Researcher: How can a small protein grip a surface where aromatic and aliphatic side chains lie among charged groups and exposed loop backbone? That is the problem posed by this site on acyl-CoA:diacylglycerol acyltransferase from Pseudomonadota.

The target sequence is: MSHTSGTNRRTTLKAIAGAGALAALPAALHAQTAPGRFIEYSNVAALGLPDQRLTIWLPPDYDAGTGRFRVLYMHDAQNLFDPALSNFNKVWAADRAMLNHADAHGEDPWIIIGIWSPGEDRYRQYMPRSAYDAAGPVLRAKMDQFGNGKPIVSREYIDWIAGTLRPWVNRSFRTLTARDDTAIVGSSMGGLISLYAFLEYPAIFGRAGCVSTHWPAIAPQSVDATDPEVLDIWQNLLTTQLGETDGRRLWFDHGTATLDAFYPPYQRAIDTLMQGSGWERGSEWESRVYPGAEHEENAWAARLPEIYDWVLG

The starting minibinder, 66 residues long, is: MKLRTKTLTYKGKTYKSSYIKDGHKTLKKLAKEAGISYPMVYMTFMNQTKFPEDNFPVEMTTEEID

Folding the sequences together gives this model.
């Protein structure tokens, strides 16, 4: 048995609960997580990568029955469930949204496999290697700086998800294992790495959600224009790798404020490419703009019901 | 929820801002006060970027208070 109950995160307050003072603090953190069971794995060795950390959420029907469940992989797991563990005291509330989605649509909830950000290795783990390899020396130097002078390992990361993590998940939990039962979702750089996994592993990830996708790749400087080199890289990657949909689903979105204010000219160009791709908008791909929304977890939580409805529905 | 304080150091000067909710507003405030673009502050924080000294490092820390 590979999953353990030694990390009881149903109350989501492991770091806070260890202090004992949690009992005196507002119970809102405990009340904000969904029923079901959280399982924590620390210091997960992964070939060619920093150690990984997982937070897995099993819906309540998992323990109440014997059924098998579809699987949703999400990045930046520190921001998914428990505000106390999050970067900004904000969460996607991915667990609560999943139960609401399942209830509203008469569907089984999905298991959520949350993969934590690897801290100072985040950029180099989430920047698609194919995009990095296509970059000229000036752009590459900027990417190297955000990667803290270390090698890009996004290929090792998606290979680890597809070839090690997913097989272990499917062995350790009662899962449905078809491509259409397997989704990958993330925001910002997590949107880029979700796309990369989707394109590199079309037999594994039938569904991808790229939320507030960080098309600029580095720190953008203009809300009105793209960096033409950066845009060309993404357009060439999609042209080369998108292939036939064969029933897959690909979601893009963004807001219009804070960092998302820089995304519209990029996403418009990507939408134009998708319109010419032979993929059918509405059933095989989708792109939505959320006016006024900021690059932050409350905005992502607010639209997560629509993301789940389209991506997982 | 705990009070969190973000600290940004840029060109030898220190900027602080605190939040209980809406932590993204802290990064916007710090970026404005320090005269650094918001995308640079956000990406520096989220990726824990360590700039060489001659590029005027943007350093960010988080402190929690019970």
């Amino acid at each position: 048995m590979s999953h353990t109950s030694g990390t009881n995160r149903r109350t989501t307050l492991k770091a806070i609960a260890g202090a004992g003072a949690l009992a005196a603090l507002p119970a809102a953190l405990h009340a904000q997580t969904a029923p079901g069971r959280f399982i924590e794995y620390s210091n997960v060795a992964a070939l060619g990568l920093p150690d990984q950390r997982l937070t897995i959420w099993l819906p309540p029907d998992y323990d109440a029955g014997t059924g098998r469940f579809r699987v949703l992989y999400m990045h930046d797991a520190q921001n998914l469930f428990d505000p106390a563990l999050s970067n900004f005291n904000k969460v996607w509330a991915a667990d609560r949204a999943m139960l609401n989605h399942a209830d509203a649509h008469g569907e089984d909830p999905w298991i959520i496999i949350g993969i934590w950000s690897p801290g100072e290795d985040r950029y180099r783990q989430y920047m698609p290697r194919s995009a990095y390899d296509a970059a000229g020396p000036v752009l590459r130097a900027k990417m190297d700086q955000f990667g803290n002078g270390k090698p890009i390992v996004s290929r090792e990361y998606i290979d680890w998800i597809a070839g090690t993590l997913r097989p272990w998940v499917n062995r350790s939990f009662r899962t449905l294992t078809a491509r259409d039962d397997t989704a990958i979702v993330g925001s910002s750089m997590g949107g880029l790495i979700s796309l990369y996994a989707f394109l590199e592993y079309p037999a594994i990830f039938g569904r991808a959600g790229c939320v507030s996708t960080h098309w600029p790749a580095i720190a953008p400087q203009s809300v009105d224009a793209t960096d033409p080199e950066v845009l060309d890289i993404w357009q060439n990657l999609l042209t080369t790798q998108l292939g036939e949909t064969d029933g897959r689903r690909l979601w893009f979105d963004h807001g219009t404020a804070t960092l998302d204010a820089f995304y519209p000219p990029y996403q418009r160009a990507i939408d134009t490419l998708m319109q010419g791709s032979g993929w059918e908008r509405g059933s095989e791909w989708e792109s939505r703009v959320y006016p006024g929304a900021e690059h932050e977890e409350n905005a992502w939580a607010a639209r997560l019901p629509e993301i789940y409805d389209w991506v997982l529905g | 929820m705990k009070l969190r304080t973000k600290t940004l150091t840029y060109k030898g000067k220190t900027y602080k801002s605190s939040y209980i909710k809406d932590g993204h507003k802290t990064l916007k405030k710090l970026a404005k006060e320090a005269g650094i673009s918001y995308p640079m502050v956000y990406m520096t924080f989220m990726n824990q970027t360590k700039f060489p000294e001659d590029n005027f490092p943007v350093e960010m820390t988080t402190e929690e208070i019970d």

Modeller: All the structures and binding effects here are computed, not measured. Each step is compared with the baseline, the best design so far. Substituted residues belong to the binder, and the partners they touch belong to the target.

Researcher: Met1 grazes Leu29, and Pro39, in the binder's second helix, packs against Ala219, Pro220, Leu259 and Phe262. Can I order lysine in place of Met1 and leucine in place of Pro39 without risking binding?

Modeller: No, predicted binding drops sharply, and no reliable pose emerges. Leucine may overfill the compact proline's niche, though the lysine could contribute.

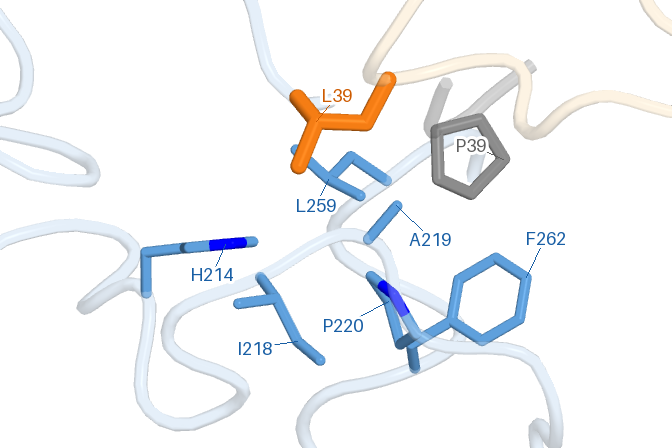
Leucine in place of Pro39, overlaid on the earlier pose near Ala219, Pro220, Leu259 and Phe262, with old side chains gray, new ones orange and target residues blue. Dashes in these pictures mark polar contacts in a single prediction; some don't hold up in repeat predictions, and the text doesn't count them.

Researcher: Asp22 brushes Lys90, Leu27 meets Phe88, and Met40 meets Phe146 and Ala219. With glutamate in place of Asp22, glutamine in place of Leu27 and leucine in place of Met40, how well does it bind?

Modeller: Probably far less well. The complex has no dependable placement. Polar glutamine may suit Phe88 poorly, but no substitution is isolated.

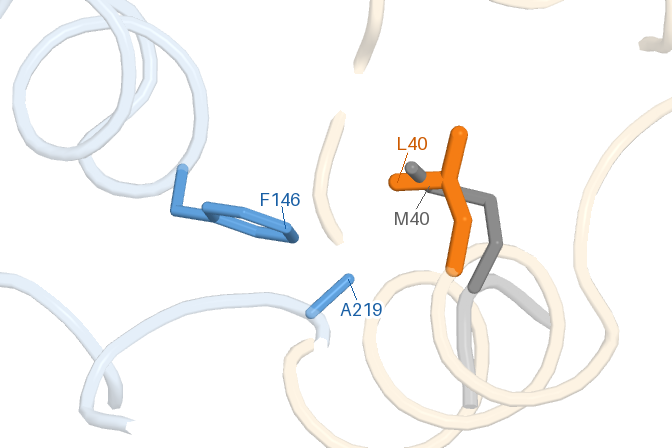
Leucine in place of Met40, beside Phe146 and Ala219.

Researcher: In the binder's first helix, His24 hydrogen-bonds to Lys90 and leans on Glu296. Is a variant with tyrosine in place of His24 and isoleucine in place of Leu27, Phe88's neighbour, tighter or looser?

Modeller: Much looser, by prediction, again without a trustworthy pose. Isoleucine's branching near the backbone may fit the helix poorly, or tyrosine may be too bulky.

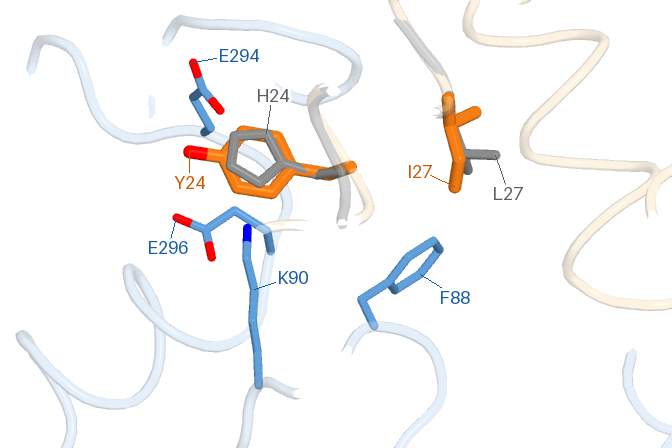
Tyrosine in place of His24 and isoleucine in place of Leu27, overlaid on the earlier pose near Phe88, Lys90 and Glu296.

Researcher: Met46 rests on Phe88, while Lys21 and Pro57 have no lasting partners. Does aspartate in place of Lys21, with alanine in place of Met46 and serine in place of Pro57, hurt or help?

Modeller: It helps greatly in the prediction, and this becomes the baseline. Asp21's backbone bonds to Asn89, Ala46 just reaches Arg122, and Ser57 stays clear. The smaller alanine might relieve crowding, but the credit is shared.

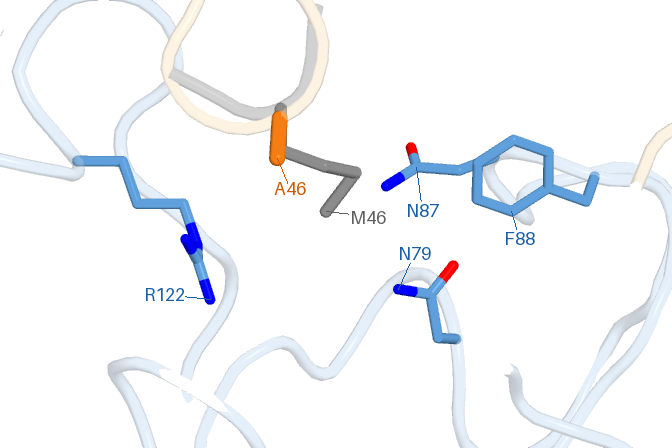
Alanine in place of Met46, near Asn87, Phe88 and Arg122.

Researcher: The binder's loop residue Thr49 now packs on Phe146 and bonds to its backbone. How is recognition affected by methionine in place of Thr49 and lysine in place of Asp21, which bonds to Asn89?

Modeller: Predicted recognition suffers badly. Methionine keeps the packing but has no hydroxyl for the bond. Lys21 loses Asn89, and the binder's Arg4 and Tyr19 shed backbone partners, so either substitution could matter.

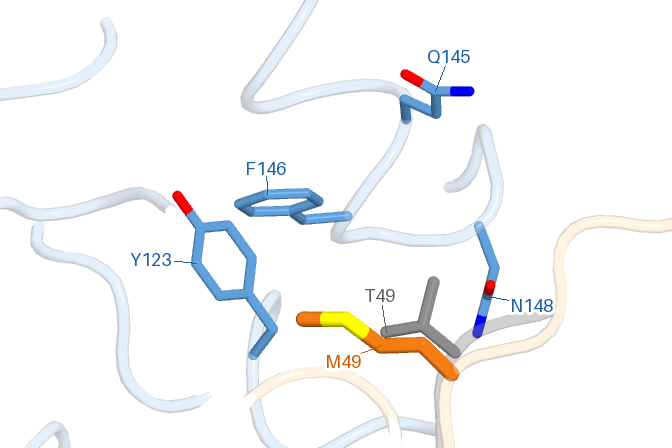
Methionine in place of Thr49, beside Phe146.

Researcher: Arg4, on the binder's first strand, bonds to the backbone of Pro83, Ala84 and Ser86. Thr44 grazes Phe146, and Phe51 covers Gln145 and Phe146. Can I safely order valine in place of Arg4, with asparagine in place of both Thr44 and Phe51?

Modeller: No, binding likely falls steeply, and the pose is uncertain. Valine's side chain cannot donate hydrogen bonds to those carbonyls, and losing Phe51's ring may add to the cost.

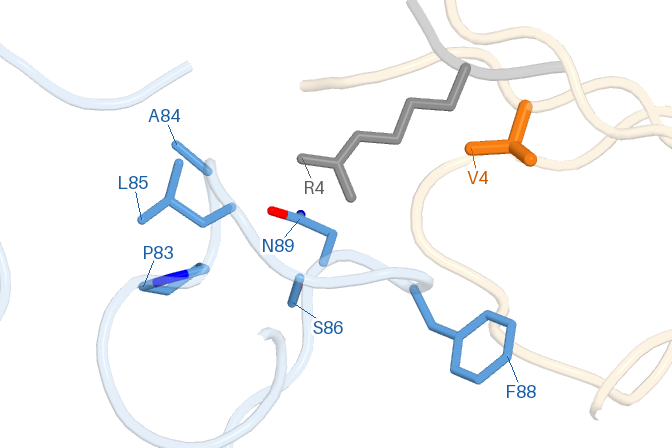
Valine in place of Arg4, near Pro83, Ala84 and Ser86.

Researcher: What about lysine in place of that same Arg4, plus glutamate in place of Ser17 and alanine in place of Lys25, neither of which holds the target? How well does that bind?

Modeller: Probably better, so all three carry forward. Lys4 keeps the backbone bonds and also bonds to Asn89, suggesting that either positive donor fits. Glu17 and Ala25 stay clear, while the binder's Lys28 gains a salt bridge to Glu294.

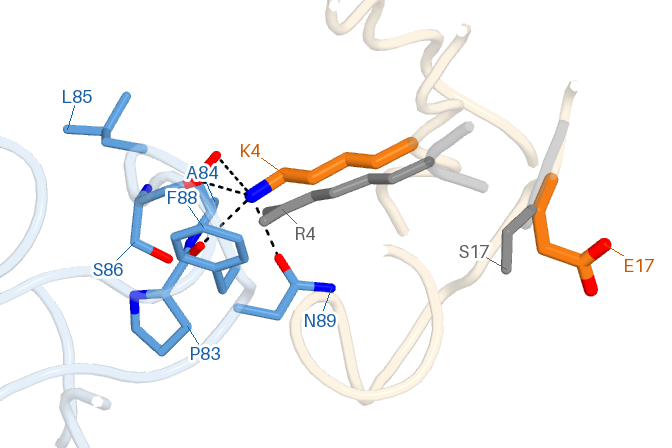
Lysine in place of Arg4 and glutamate in place of Ser17, with Pro83, Ala84, Ser86 and Asn89.

Researcher: His24 now touches Phe88 and Glu296 and bonds to Glu297. Met40 meets Phe146 and Ala219, and Lys50's backbone bonds to Asn148. Is binding tighter or looser with tyrosine in place of His24, phenylalanine in place of Met40 and leucine in place of Lys50?

Modeller: Far looser, as modelled. All three keep their partners and Tyr24 adds Lys90, so the contacts don't explain the drop.

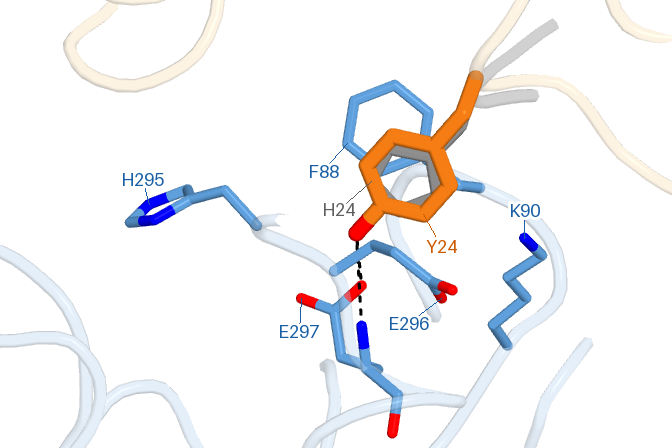
Tyrosine in place of His24, among Phe88, Lys90, Glu296 and Glu297.

Researcher: Tyr19, on the binder's second strand, bonds to Asn87's backbone. Say whether phenylalanine in place of Tyr19 hurts or helps, alongside glutamate in place of the carbonyl-binding Lys4 and glutamine in place of His24, Glu297's partner.

Modeller: It hurts predicted binding severely. Glu4 loses its hydrogen bonds, plausibly because carboxylates and carbonyls are both acceptors. Phe19, lacking a hydroxyl, disengages, and Gln24 bonds to His295's backbone instead.

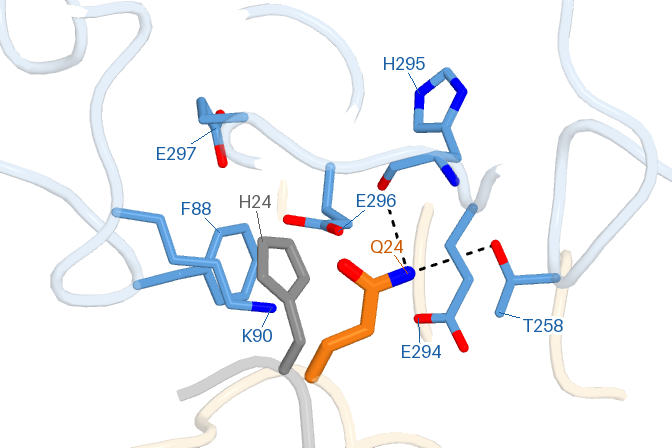
Glutamine in place of His24, near His295, Glu296 and Glu297.

Researcher: Tyr42 packs against Phe88, Leu259 and His295, Leu27 against Phe88, and Thr44 skims Phe146. What happens to recognition with tyrosine in place of Leu27, lysine in place of Tyr42 and leucine in place of Thr44?

Modeller: It is predicted to suffer greatly, with no convincing pose. Trading a ring for a charge among hydrophobic neighbours is one plausible cause.

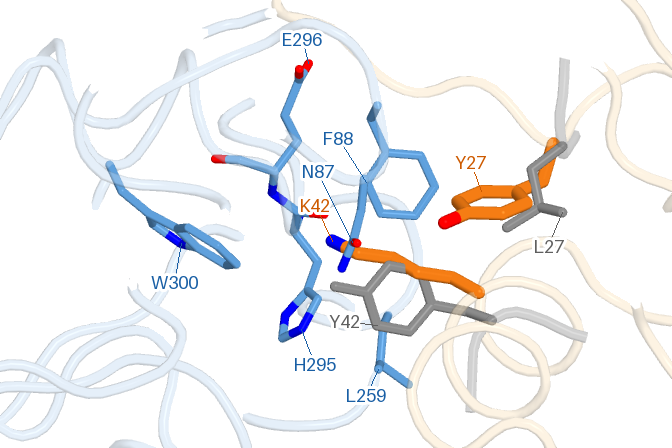
Lysine in place of Tyr42 and tyrosine in place of Leu27, overlaid on the earlier pose near Phe88, Leu259 and His295.

Researcher: Ile20's backbone bonds to Asn89, and Gln48 touches Gly119, Glu120 and Asn148. Can I order tyrosine in place of Ile20, histidine in place of that same Tyr42 and glycine in place of Gln48 without losing binding?

Modeller: No, binding likely drops. Tyr20 and Gly48 keep their backbone bonds, but glycine abandons Gly119 and Glu120, and the shorter His42 misses Phe88. Lost packing may be responsible.

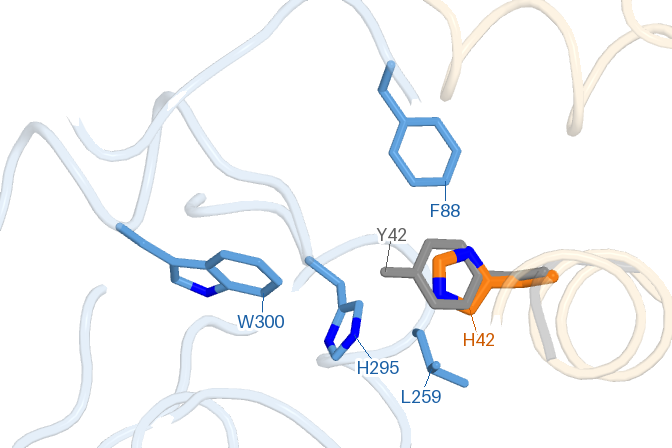
Histidine in place of Tyr42, near Phe88, Leu259 and His295.

Researcher: Lys6, on the binder's first strand, bonds to Asn87's backbone and lies against Phe88. Thr9 has no steady partner. After phenylalanine in place of Lys6 and asparagine in place of Thr9, how well does it bind?

Modeller: Probably better, making this the baseline. Phe6 gives up the bond but packs on Phe88, which the binder's Tyr19 also regains. Aromatic packing may outweigh the lost bond, though Asn9, still without a partner, could contribute.

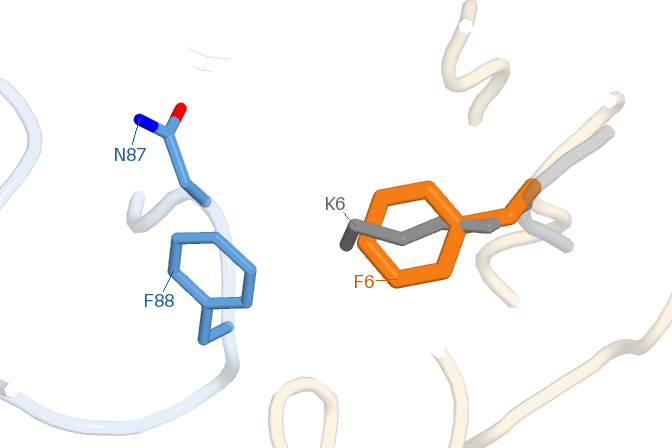
Phenylalanine in place of Lys6, beside Asn87 and Phe88.

Researcher: Phe6 lies on Phe88, and Ala46 hardly reaches Arg122. With lysine in place of Phe6 and methionine in place of Ala46, is it tighter or looser?

Modeller: Looser, in the prediction. Lys6 recovers its bond and Met46 packs against Asn87, Phe88 and Arg122, but the binder's Tyr19 leaves Phe88. Added contacts need not mean a better fit.

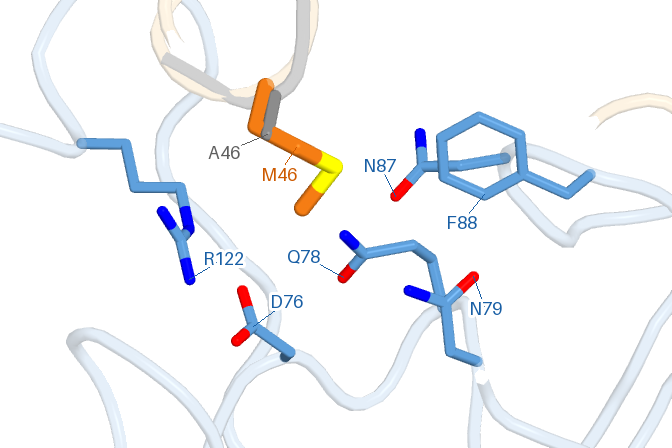
Methionine in place of Ala46, near Asn87, Phe88 and Arg122.

Researcher: Phe6 and Tyr19 both meet Phe88, and Asp21 skims Phe88, Asn89 and Lys90. Do serine in place of Phe6, threonine in place of Tyr19 and asparagine in place of Asp21 hurt or help?

Modeller: They hurt predicted binding. Asn21's backbone bonds to Asn89, but Ser6 and Thr19 lose touch with the target, probably being too short.

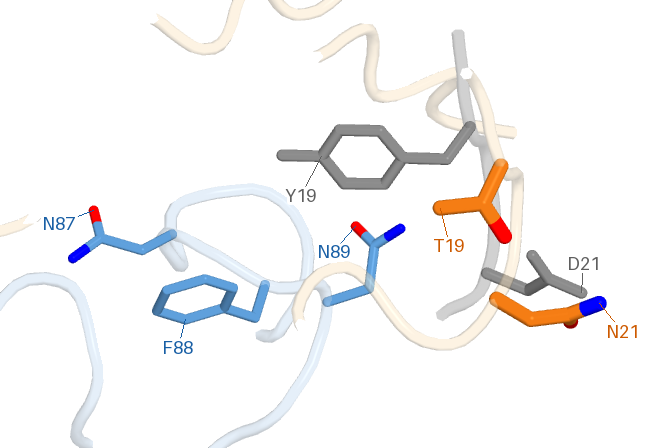
Threonine in place of Tyr19 and asparagine in place of Asp21, near Asn87, Phe88 and Asn89.

Researcher: Asp22 now forms a salt bridge with Lys90. Help me understand recognition with proline in place of Asp22 and glycine in place of Phe6, Phe88's partner.

Modeller: Modelled recognition suffers heavily. Pro22 still touches Lys90 but cannot pair with its charge, and Gly6 offers Phe88 nothing. The binder's Lys4 also loses bonds, suggesting a loosened strand.

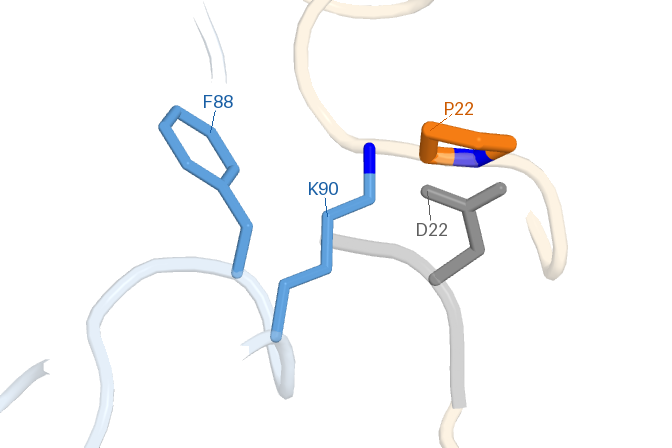
Proline in place of Asp22, near Phe88 and Lys90.

Researcher: Pro39 now sits against Leu259 and Phe262, with Phe6 still on Phe88. Can I safely order glutamate in place of Phe6 and glycine in place of Pro39?

Modeller: No, expect much weaker binding. Glu6 scarcely meets Phe88, and Gly39 only grazes Leu259. Both remove nonpolar packing, a likely cause.

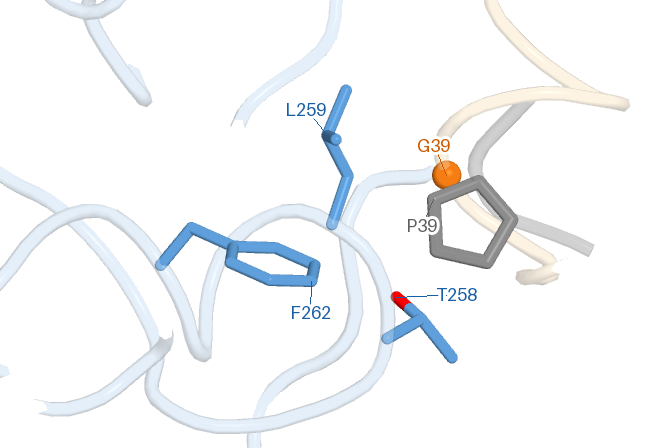
Glycine in place of Pro39, near Leu259 and Phe262.

Researcher: His24 bonds to Glu297, Asn47 to Arg122, and Thr49 to Phe146's backbone. With aspartate in place of His24, arginine in place of Asn47 and methionine in place of Thr49, how well does it bind?

Modeller: Probably far less well. Asp24 pairs with Lys90 but approaches Glu294 and Glu296, and Arg47 loses the bond to Arg122, so like charges may repel at both spots. Met49 gains packing but loses its bond.

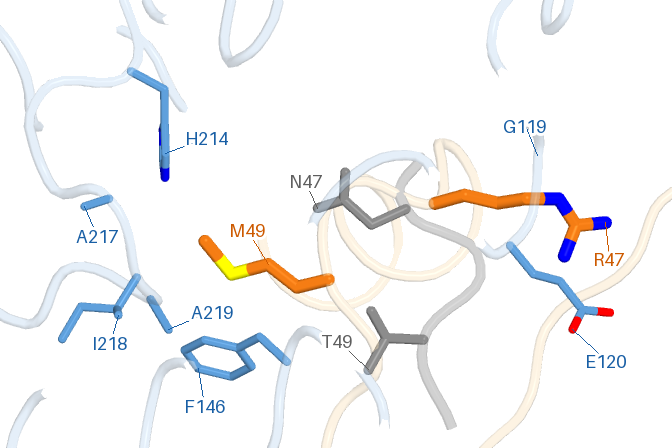
Arginine in place of Asn47 and methionine in place of Thr49, near Glu120, Phe146 and Ile218.

Researcher: Which design comes out best, and what does this target want?

Modeller: The one from the step introducing Phe6 and Asn9. It also carries Lys4, Glu17, Asp21, Ala25, Ala46 and Ser57, and is predicted to bind far better than the start, with a confident interface.

Its sequence is: MKLKTFTLNYKGKTYKESYIDDGHATLKKLAKEAGISYPMVYMTFANQTKFPEDNFSVEMTTEEID

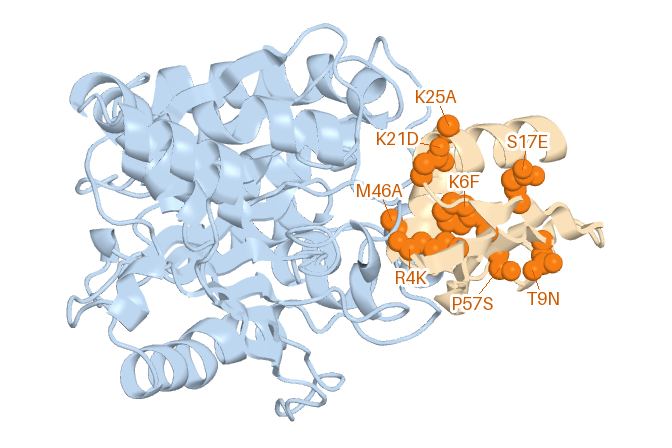
The final complex, with the target pale blue, the binder pale orange and side chains that differ from the start as orange spheres.

Modeller: The predictions favor surrounding the target's Phe88 with the binder's Phe6, Tyr19, Leu27, Tyr42 and Phe45, while keeping position 46 small. They favor a positive donor at position 4 for the target's backbone carbonyls, Asp22 opposite Lys90, and His24 by Glu297. Compact Pro39 suits Leu259 and Phe262, Met40 and Met43 cover Phe146, and polar Asn47 and Thr49 bond to Arg122 and Phe146's backbone.

They disfavor acids at binder positions 4 and 24, tyrosine at 24, methionine at 49, and stripping the rings around the target's Phe88. Because substitutions come in groups, each preference remains an inference.